The target is a bacterial protein containing a Phage-Barnase-EndoU-ColicinE5/D-RelE like nuclease 2 domain, and the sequence here may cover only part of it. The binding site spans strands and the helices and loops around them, where a helical minibinder of 76 residues rests.

Target sequence: MTWKLVNYCDENDYRAHFVRVYCSGPINTHDGIAVRFRRDQFDHCFYESTRRNGIKDQFSGVRAERIDWIKATLEDPSACQLAGWDAQKRRYDHNRRVALVKGNYVVVISLKSKTTANFVTAYLMDTPASLQKLTKAPKWVPPP

Starting binder: GPMTELEKMRAKSPELGEALKELKAEYKEYKKDGLKEMASASRDEMKWALKDYAEKHGKSKAEFAELVEEAEKELQ

Modelled complex:
Amino acid sequence: MTWKLVNYCDENDYRAHFVRVYCSGPINTHDGIAVRFRRDQFDHCFYESTRRNGIKDQFSGVRAERIDWIKATLEDPSACQLAGWDAQKRRYDHNRRVALVKGNYVVVISLKSKTTANFVTAYLMDTPASLQKLTKAPKWVPPP
Amino acid sequence: GPMTELEKMRAKSPELGEALKELKAEYKEYKKDGLKEMASASRDEMKWALKDYAEKHGKSKAEFAELVEEAEKELQ
């Protein structure tokens, strides 16, 4: 398997790539969860904030060149699948979110059923401390 | 007094109201832990859920904008 970077000169080519690869049908995880993508997730995933107000206002070539890594992570049986944290109950919830981690690359999905999920986001973890906090989560166990 | 759009949503869809509480709590916890992308993901899920609600219930663009603004104020 190759973790190749995608090199376009124009944001619109990355957007067309995202629509073609991710929005035309689900991508299955290696263990059979069908993950669906929304077109407007391109802006949420490949833009970043230049201000500390949380508004994503600038296209990120660094995120965009890794556009194929989302699919590669979902399909990679060696990616670590981690349960999501439930802040209200203060426990890990295996029914809601899964973080798939390969190296410092993270893909987050939100479960809709035992076999379906929505893509949430994907990113490179920016510090070892943040990666350590995320990876403290227990391995995800499919709910019965 | 007149109900806000967020109050109307909570009355009409208690299940969504509870889901938003969980997403808000997750946002705050991730932000506290410095997990900015996870916090952003929780905020995005909240907006997507509100968009789905607004479309299902025929809300205008102005009503949807008010709903999102009110929900986002609770993240502060």

All structures here are predictions, and every change in binding is computed from them rather than measured. Each mutant is built on, and compared with, the working design, meaning the best one so far. Mutations are always in the binder, and the partners a binder residue touches belong to the target.

Q: Binder E29, in helix 2, forms a salt bridge with target R90, while D44, in helix 3, packs and hydrogen-bonds against target H44. What does E29→D + D44→S do?

A: The modelled interface improves, and both mutations are kept. D29 retains the bridge and adds a hydrogen bond to W85, while S44 preserves the contacts with H44. Binder E22 trades its R96 bridge for contact with D86 and hydrogen bonds to the backbone of A87 and Q88. Neither mutation can be credited alone.

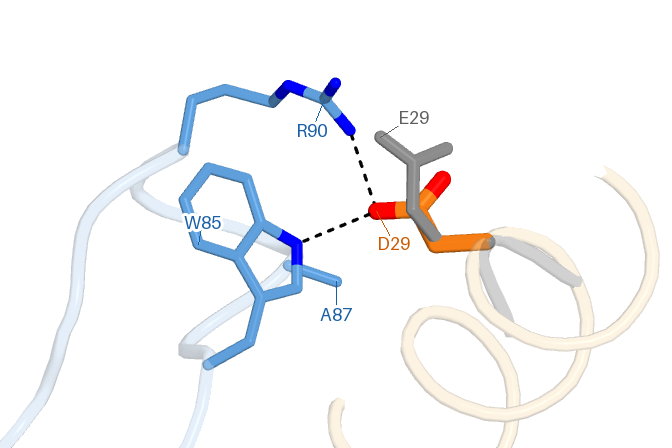
E29→D beside target W85, A87 and R90, with the old side chain in gray, the new one in orange and target residues in blue. Throughout, dashed lines are the polar contacts of just the one model drawn; a bond that most other predictions lack is treated as absent in the text.

Q: E22, in helix 2, lies against target D86 and Q88, hydrogen-bonding to Q88 and the nearby backbone. How does E22→Q fare?

A: The modelled interface improves greatly, so Q22 joins the working design. It still packs against Q88 and now hydrogen-bonds to D86. An amide of similar size probably helps by turning repulsion between acids into a favorable pairing.

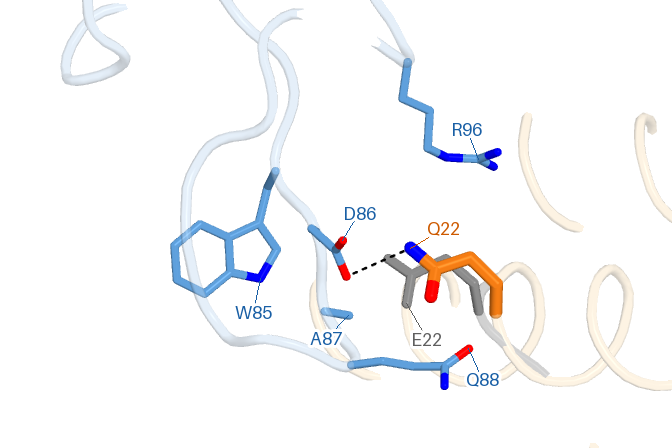
E22→Q near target D86, A87, Q88 and R96.

Q: K36, in helix 3, only grazes target D126. What follows from K36→V?

A: The modelled interface is essentially unchanged, and K36 stays. Valine makes no lasting contact with the target, suggesting that the lysine contributes little.

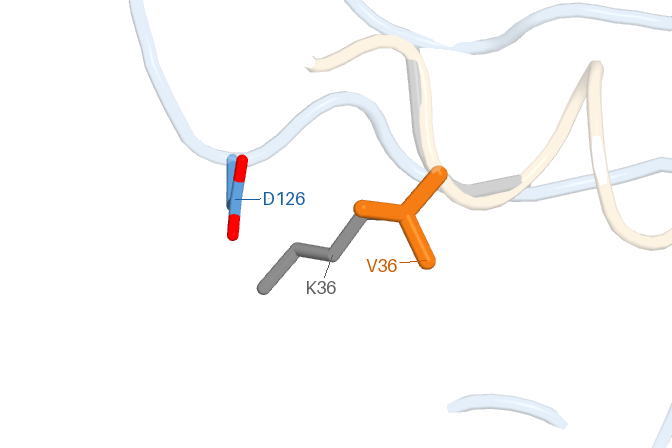
K36→V near target D126.

Q: What about K36→P, at that same glancing contact with D126?

A: Again the modelled interface holds level, and the mutation is set aside. Proline finds no steady partner. It often disrupts helices, but is probably tolerated this close to the start of one.

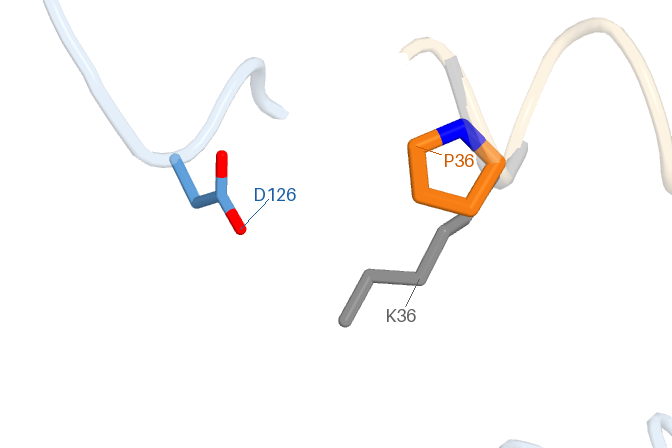
K36→P near target D126.

Q: E26, in helix 2, forms salt bridges with target R96 and R97. What is the effect of E26→D?

A: There is no clear change in the modelled interface, so E26 remains. The shorter acid keeps R96 and hydrogen-bonds to the A87 backbone, but loses R97 and sits near the negative D86. These effects may cancel.

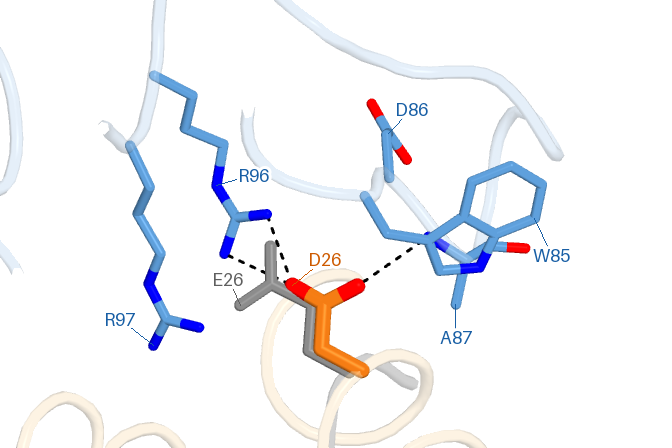
E26→D among target D86, A87, R96 and R97.

Q: Binder M38, in helix 3, packs against target V108 and Y123. How does M38→V turn out?

A: The modelled interface deteriorates sharply, and M38 is retained. Valine touches Y123 but no longer V108. Elsewhere, binder D29 loses its bridge to R90 and D33 gains one to K133. A short, branched side chain probably cannot fill this hydrophobic patch as methionine does.

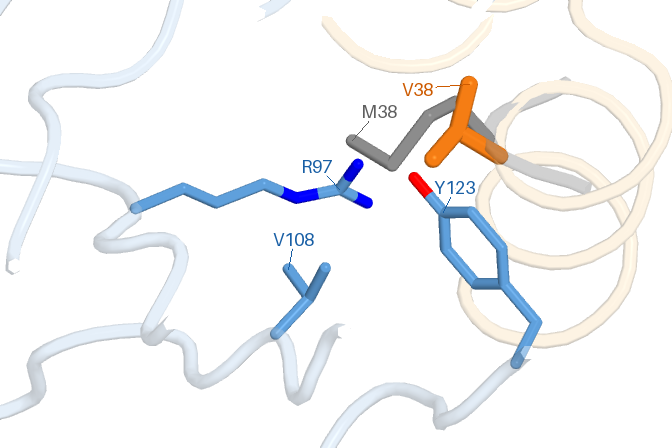
M38→V beside target R97, V108 and Y123.

Q: Binder S44 packs against target H44 and hydrogen-bonds to it. What happens with S44→A?

A: The modelled interface improves, and A44 is carried forward. Alanine keeps the packing without the hydrogen bond, so that bond appears dispensable. Its stronger preference for helices, or the lower cost of burying a methyl group, may explain the gain.

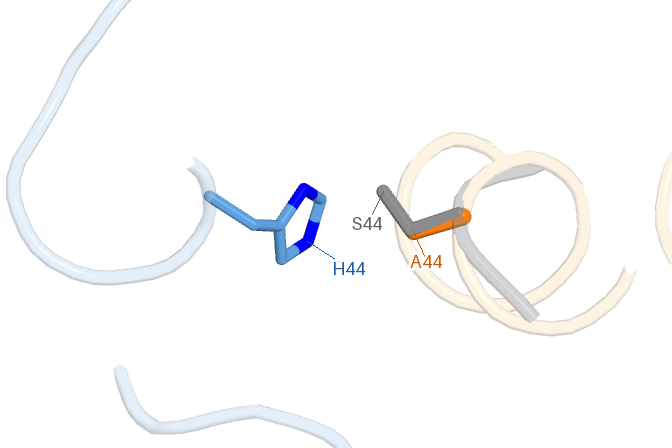
S44→A against target H44.

Q: In helix 2, A19 has no steady target contact, while E26 packs on R96 and bridges to R96 and R97. What does A19→E + E26→D bring?

A: With this pair the modelled interface improves, and both enter the working design. E19 has no steady partner either. D26 again bridges to R96 and bonds to the A87 backbone, close to D86. Since E26→D alone was neutral before, E19 or the newly present A44 may matter, but the contacts do not settle it.

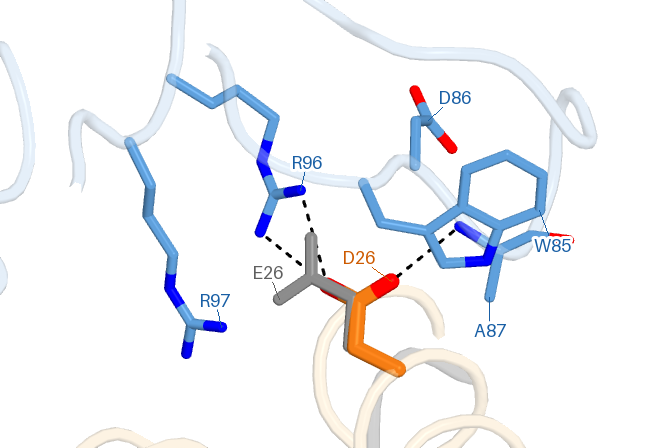
E26→D, one mutation of the pair, among target D86, A87, R96 and R97.

Q: E45, in helix 3, forms a salt bridge with target R97 and packs against V120. What does E45→L do?

A: The modelled interface deteriorates, so E45 stays. Leucine packs against both partners but cannot offset the arginine's charge, a likely cost even though binder D26 now bridges to R97. Binder M38 and A41 also lose their packing on Y123 and T121, respectively.

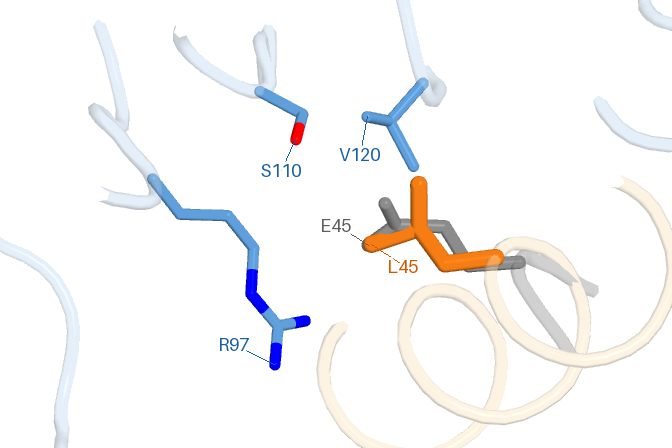
E45→L beside target R97, S110 and V120.

Q: In helix 3, E37 bridges to target K56 and R63 and packs on Y123, while S42 hydrogen-bonds to R97. How does E37→D + S42→D fare?

A: A large deterioration of the modelled interface rules out the pair. D37 keeps the same partners and D42 gains a bridge to R97, so the local contacts do not explain it. Farther off, binder Q22 loses Q88 and D29 loses its bond to W85, hinting that helix 2 shifts.

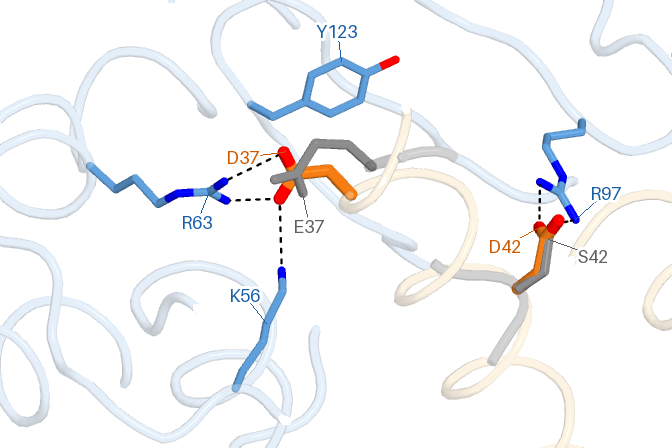
E37→D + S42→D with target K56, R63, R97 and Y123.

Q: D26 bridges to target R96 and bonds to the A87 backbone, with D86 close by. What comes of D26→K?

A: The modelled interface deteriorates markedly, and D26 is kept. Lysine loses both interactions and brings a positive charge near R97, while binder Q22 and D29 lose packing on R96 and A87, respectively. The arginines seem to dictate the preferred charge here more than D86 does.

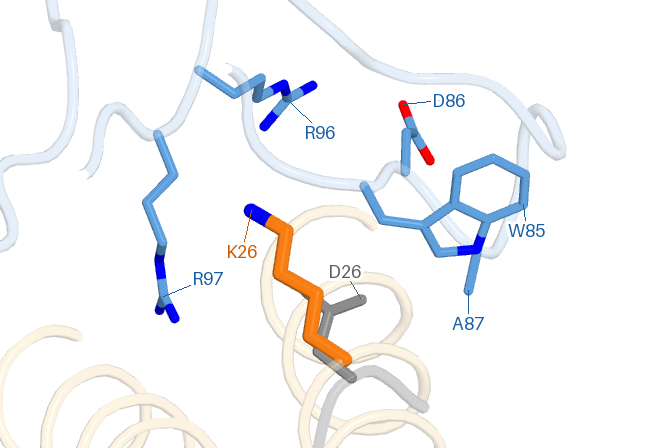
D26→K among target D86, A87, R96 and R97.

Q: D26 engages R96 and the A87 backbone, and M38 now packs against V108, Y123 and L134. What is the result of D26→E + M38→A?

A: The modelled interface deteriorates, and neither is adopted. E26 bridges to both R96 and R97 but gives up the backbone bond, and A38 merely brushes Y123. Lost hydrophobic packing is a plausible cause, though the drop is milder than with valine and the mutations cannot be separated.

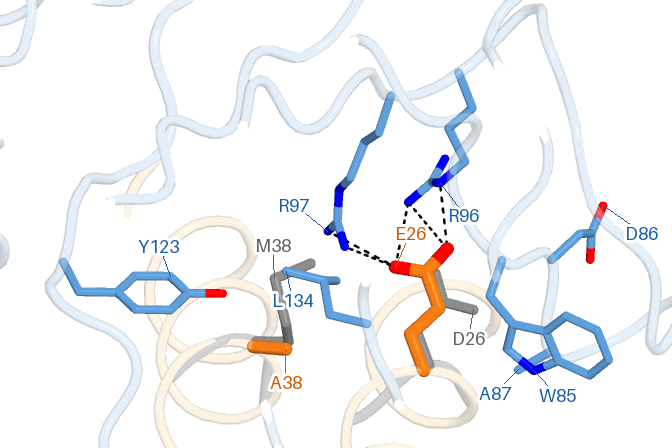
D26→E + M38→A with target A87, R96, R97, Y123 and L134.

Q: Q22 hydrogen-bonds to target D86 and Q88 and packs on Q88 and R96. D29 bonds to W85 and packs on A87. What does Q22→E + D29→E do?

A: Here the modelled interface deteriorates, leaving Q22 and D29 in place. E29 keeps those contacts and bridges to R90, while E22 bridges to K89 and R96 but again faces D86 with a like charge. Given the earlier gain from E22→Q alone, that repulsion and the lost hydrogen bonds probably outweigh the new bridges.

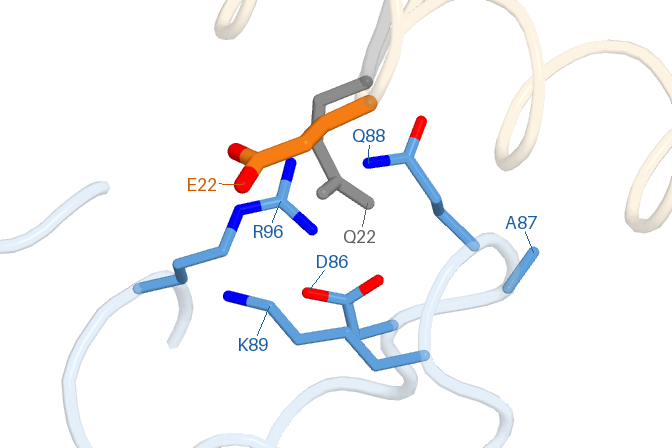
Q22→E near target D86, Q88, K89 and R96.

Q: Binder S40, in helix 3, makes only faint contact with target H44 and K56. How does S40→L turn out?

A: The modelled interface neither improves nor deteriorates appreciably, so S40 remains. Leucine packs against G54 and K56, but this loop surface may be too exposed to reward a hydrophobic side chain.

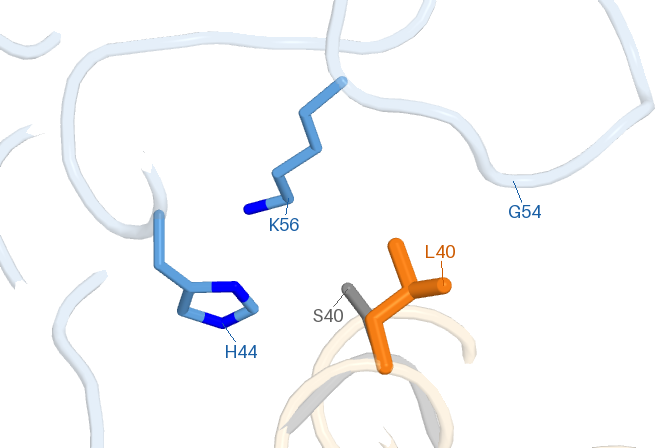
S40→L near target H44, G54 and K56.

Q: D26 pairs with R96 and the A87 backbone, and A44 rests on target H44. What follows from D26→E + A44→S?

A: The modelled interface deteriorates greatly, and both are dropped. E26 exchanges the backbone bond for a bridge to R97, S44 regains its bond to H44, and binder E19 bridges to R96. Serine already trailed alanine, so it probably contributes, but the contacts do not account for so large a loss.

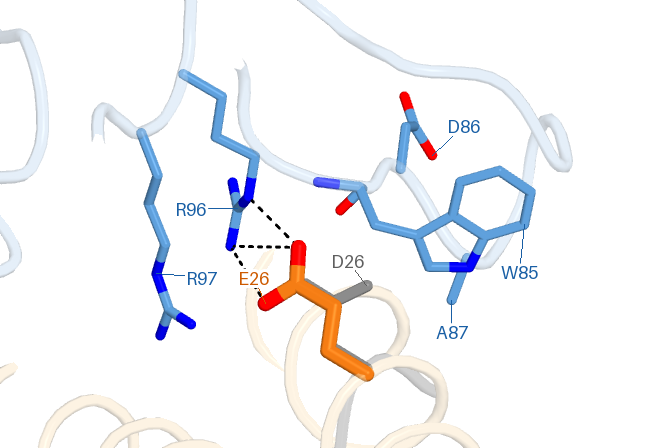
D26→E among target D86, A87, R96 and R97.

Q: D33, in helix 2, has a backbone hydrogen bond with target K133, and S42 hydrogen-bonds to R97. What is the effect of D33→Q + S42→V?

A: The modelled interface deteriorates, so the working design stands. Q33 preserves the backbone bond, whereas V42 has no hydroxyl and scarcely reaches R97. Binder Q22 also loses its side-chain bond to Q88, and A41 its packing on T121. Losing the serine may matter, but neither mutation is tested alone.

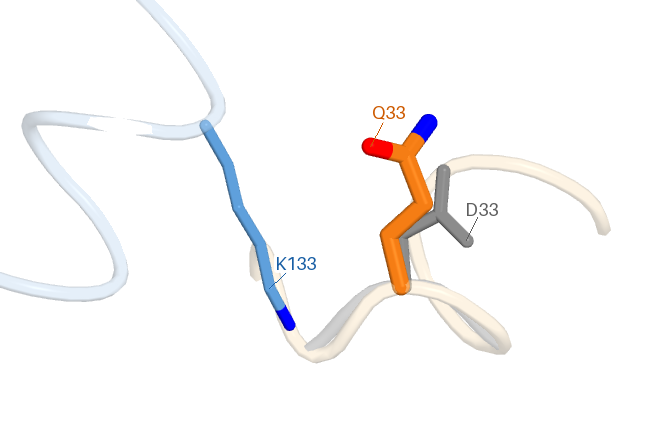
D33→Q beside target K133.

Q: What does D26→S do at the position that bridges to R96 and bonds to the A87 backbone?

A: The modelled interface deteriorates, and D26 stays. Serine only skims A87 and R97. Losing the acid's interactions seems to cost more than is gained by removing its charge from beside D86.

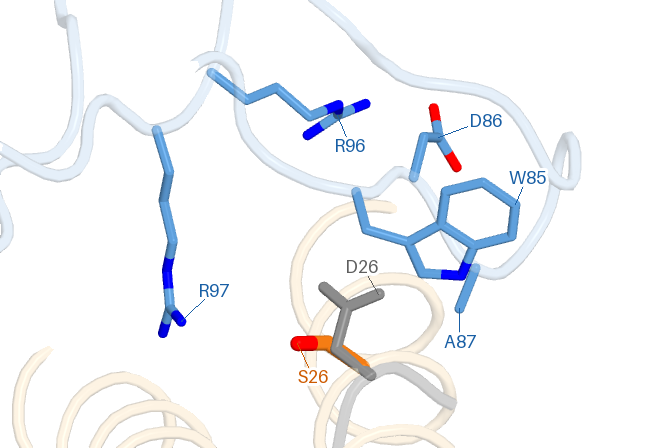
D26→S among target D86, A87, R96 and R97.

Q: M38 packs against V108, Y123 and L134, while E45 bridges to R97 and touches V120. How does M38→S + E45→D fare?

A: The modelled interface deteriorates severely, and the pair is discarded. The binder's placement is too uncertain to describe new contacts. A small polar residue on the hydrophobic patch and a shorter acid at R97 could each contribute.

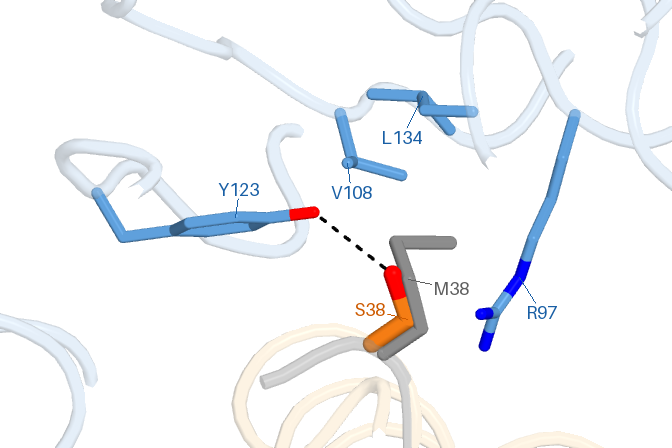
M38→S near target R97, V108, Y123 and L134.

Q: L23, in helix 2, lightly touches target R96 and R97. What happens with L23→H?

A: The modelled interface stays much the same, and L23 is retained. Histidine is just as distant from the arginines, suggesting a peripheral position.

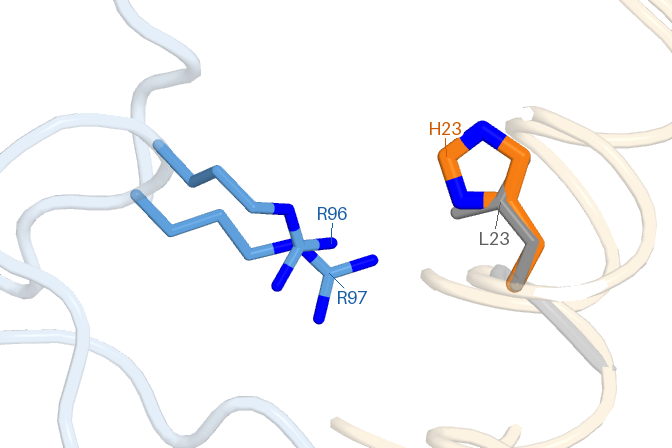
L23→H near target R96 and R97.

The best design overall carries A19→E + E22→Q + E26→D + E29→D + D44→A. Its modelled interface is greatly improved over the start and is predicted with confidence.

Final binder: GPMTELEKMRAKSPELGEELKQLKADYKDYKKDGLKEMASASRAEMKWALKDYAEKHGKSKAEFAELVEEAEKELQ

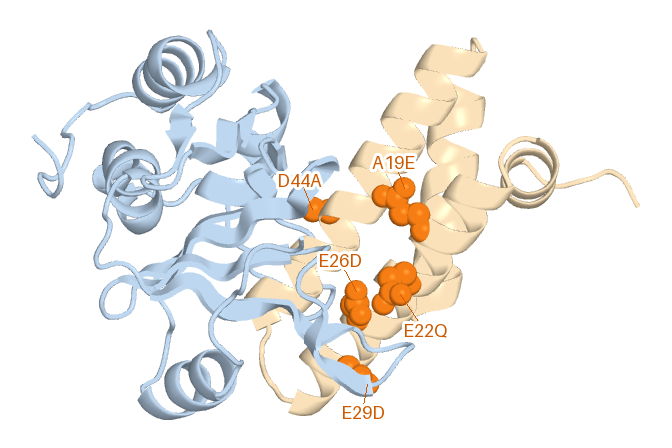
The final complex, with the target in pale blue, the binder in pale orange and side chains that differ from the start as orange spheres.

Along binder helix 2, the predictions favor a neutral amide at 22 facing target D86 and Q88, and an acid at 26 facing R96, with aspartate preferred in the final setting. Aspartate at 29 sits against W85 and A87, though its own benefit is never isolated.

Along helix 3, they favor a long hydrophobic side chain at 38, methionine among those tried, on target V108, Y123 and L134. They also favor alanine at 44 against target H44, and glutamate at 45 beside R97. Binder E37 and S42 are changed only in pairs, so the case for keeping them is weaker. Binder W48 packs against target R38, Q41, H44 and V120, and binder K51 and D52 bridge to target D40 and R38, respectively, but these positions are untested.

The predictions argue against an acid at binder position 22, lysine or serine at 26, small side chains at 38 and leucine at 45. The substitutions tried at 23, 36 and 40 make little difference. Extra salt bridges and hydrogen bonds do not by themselves predict tighter binding to this target.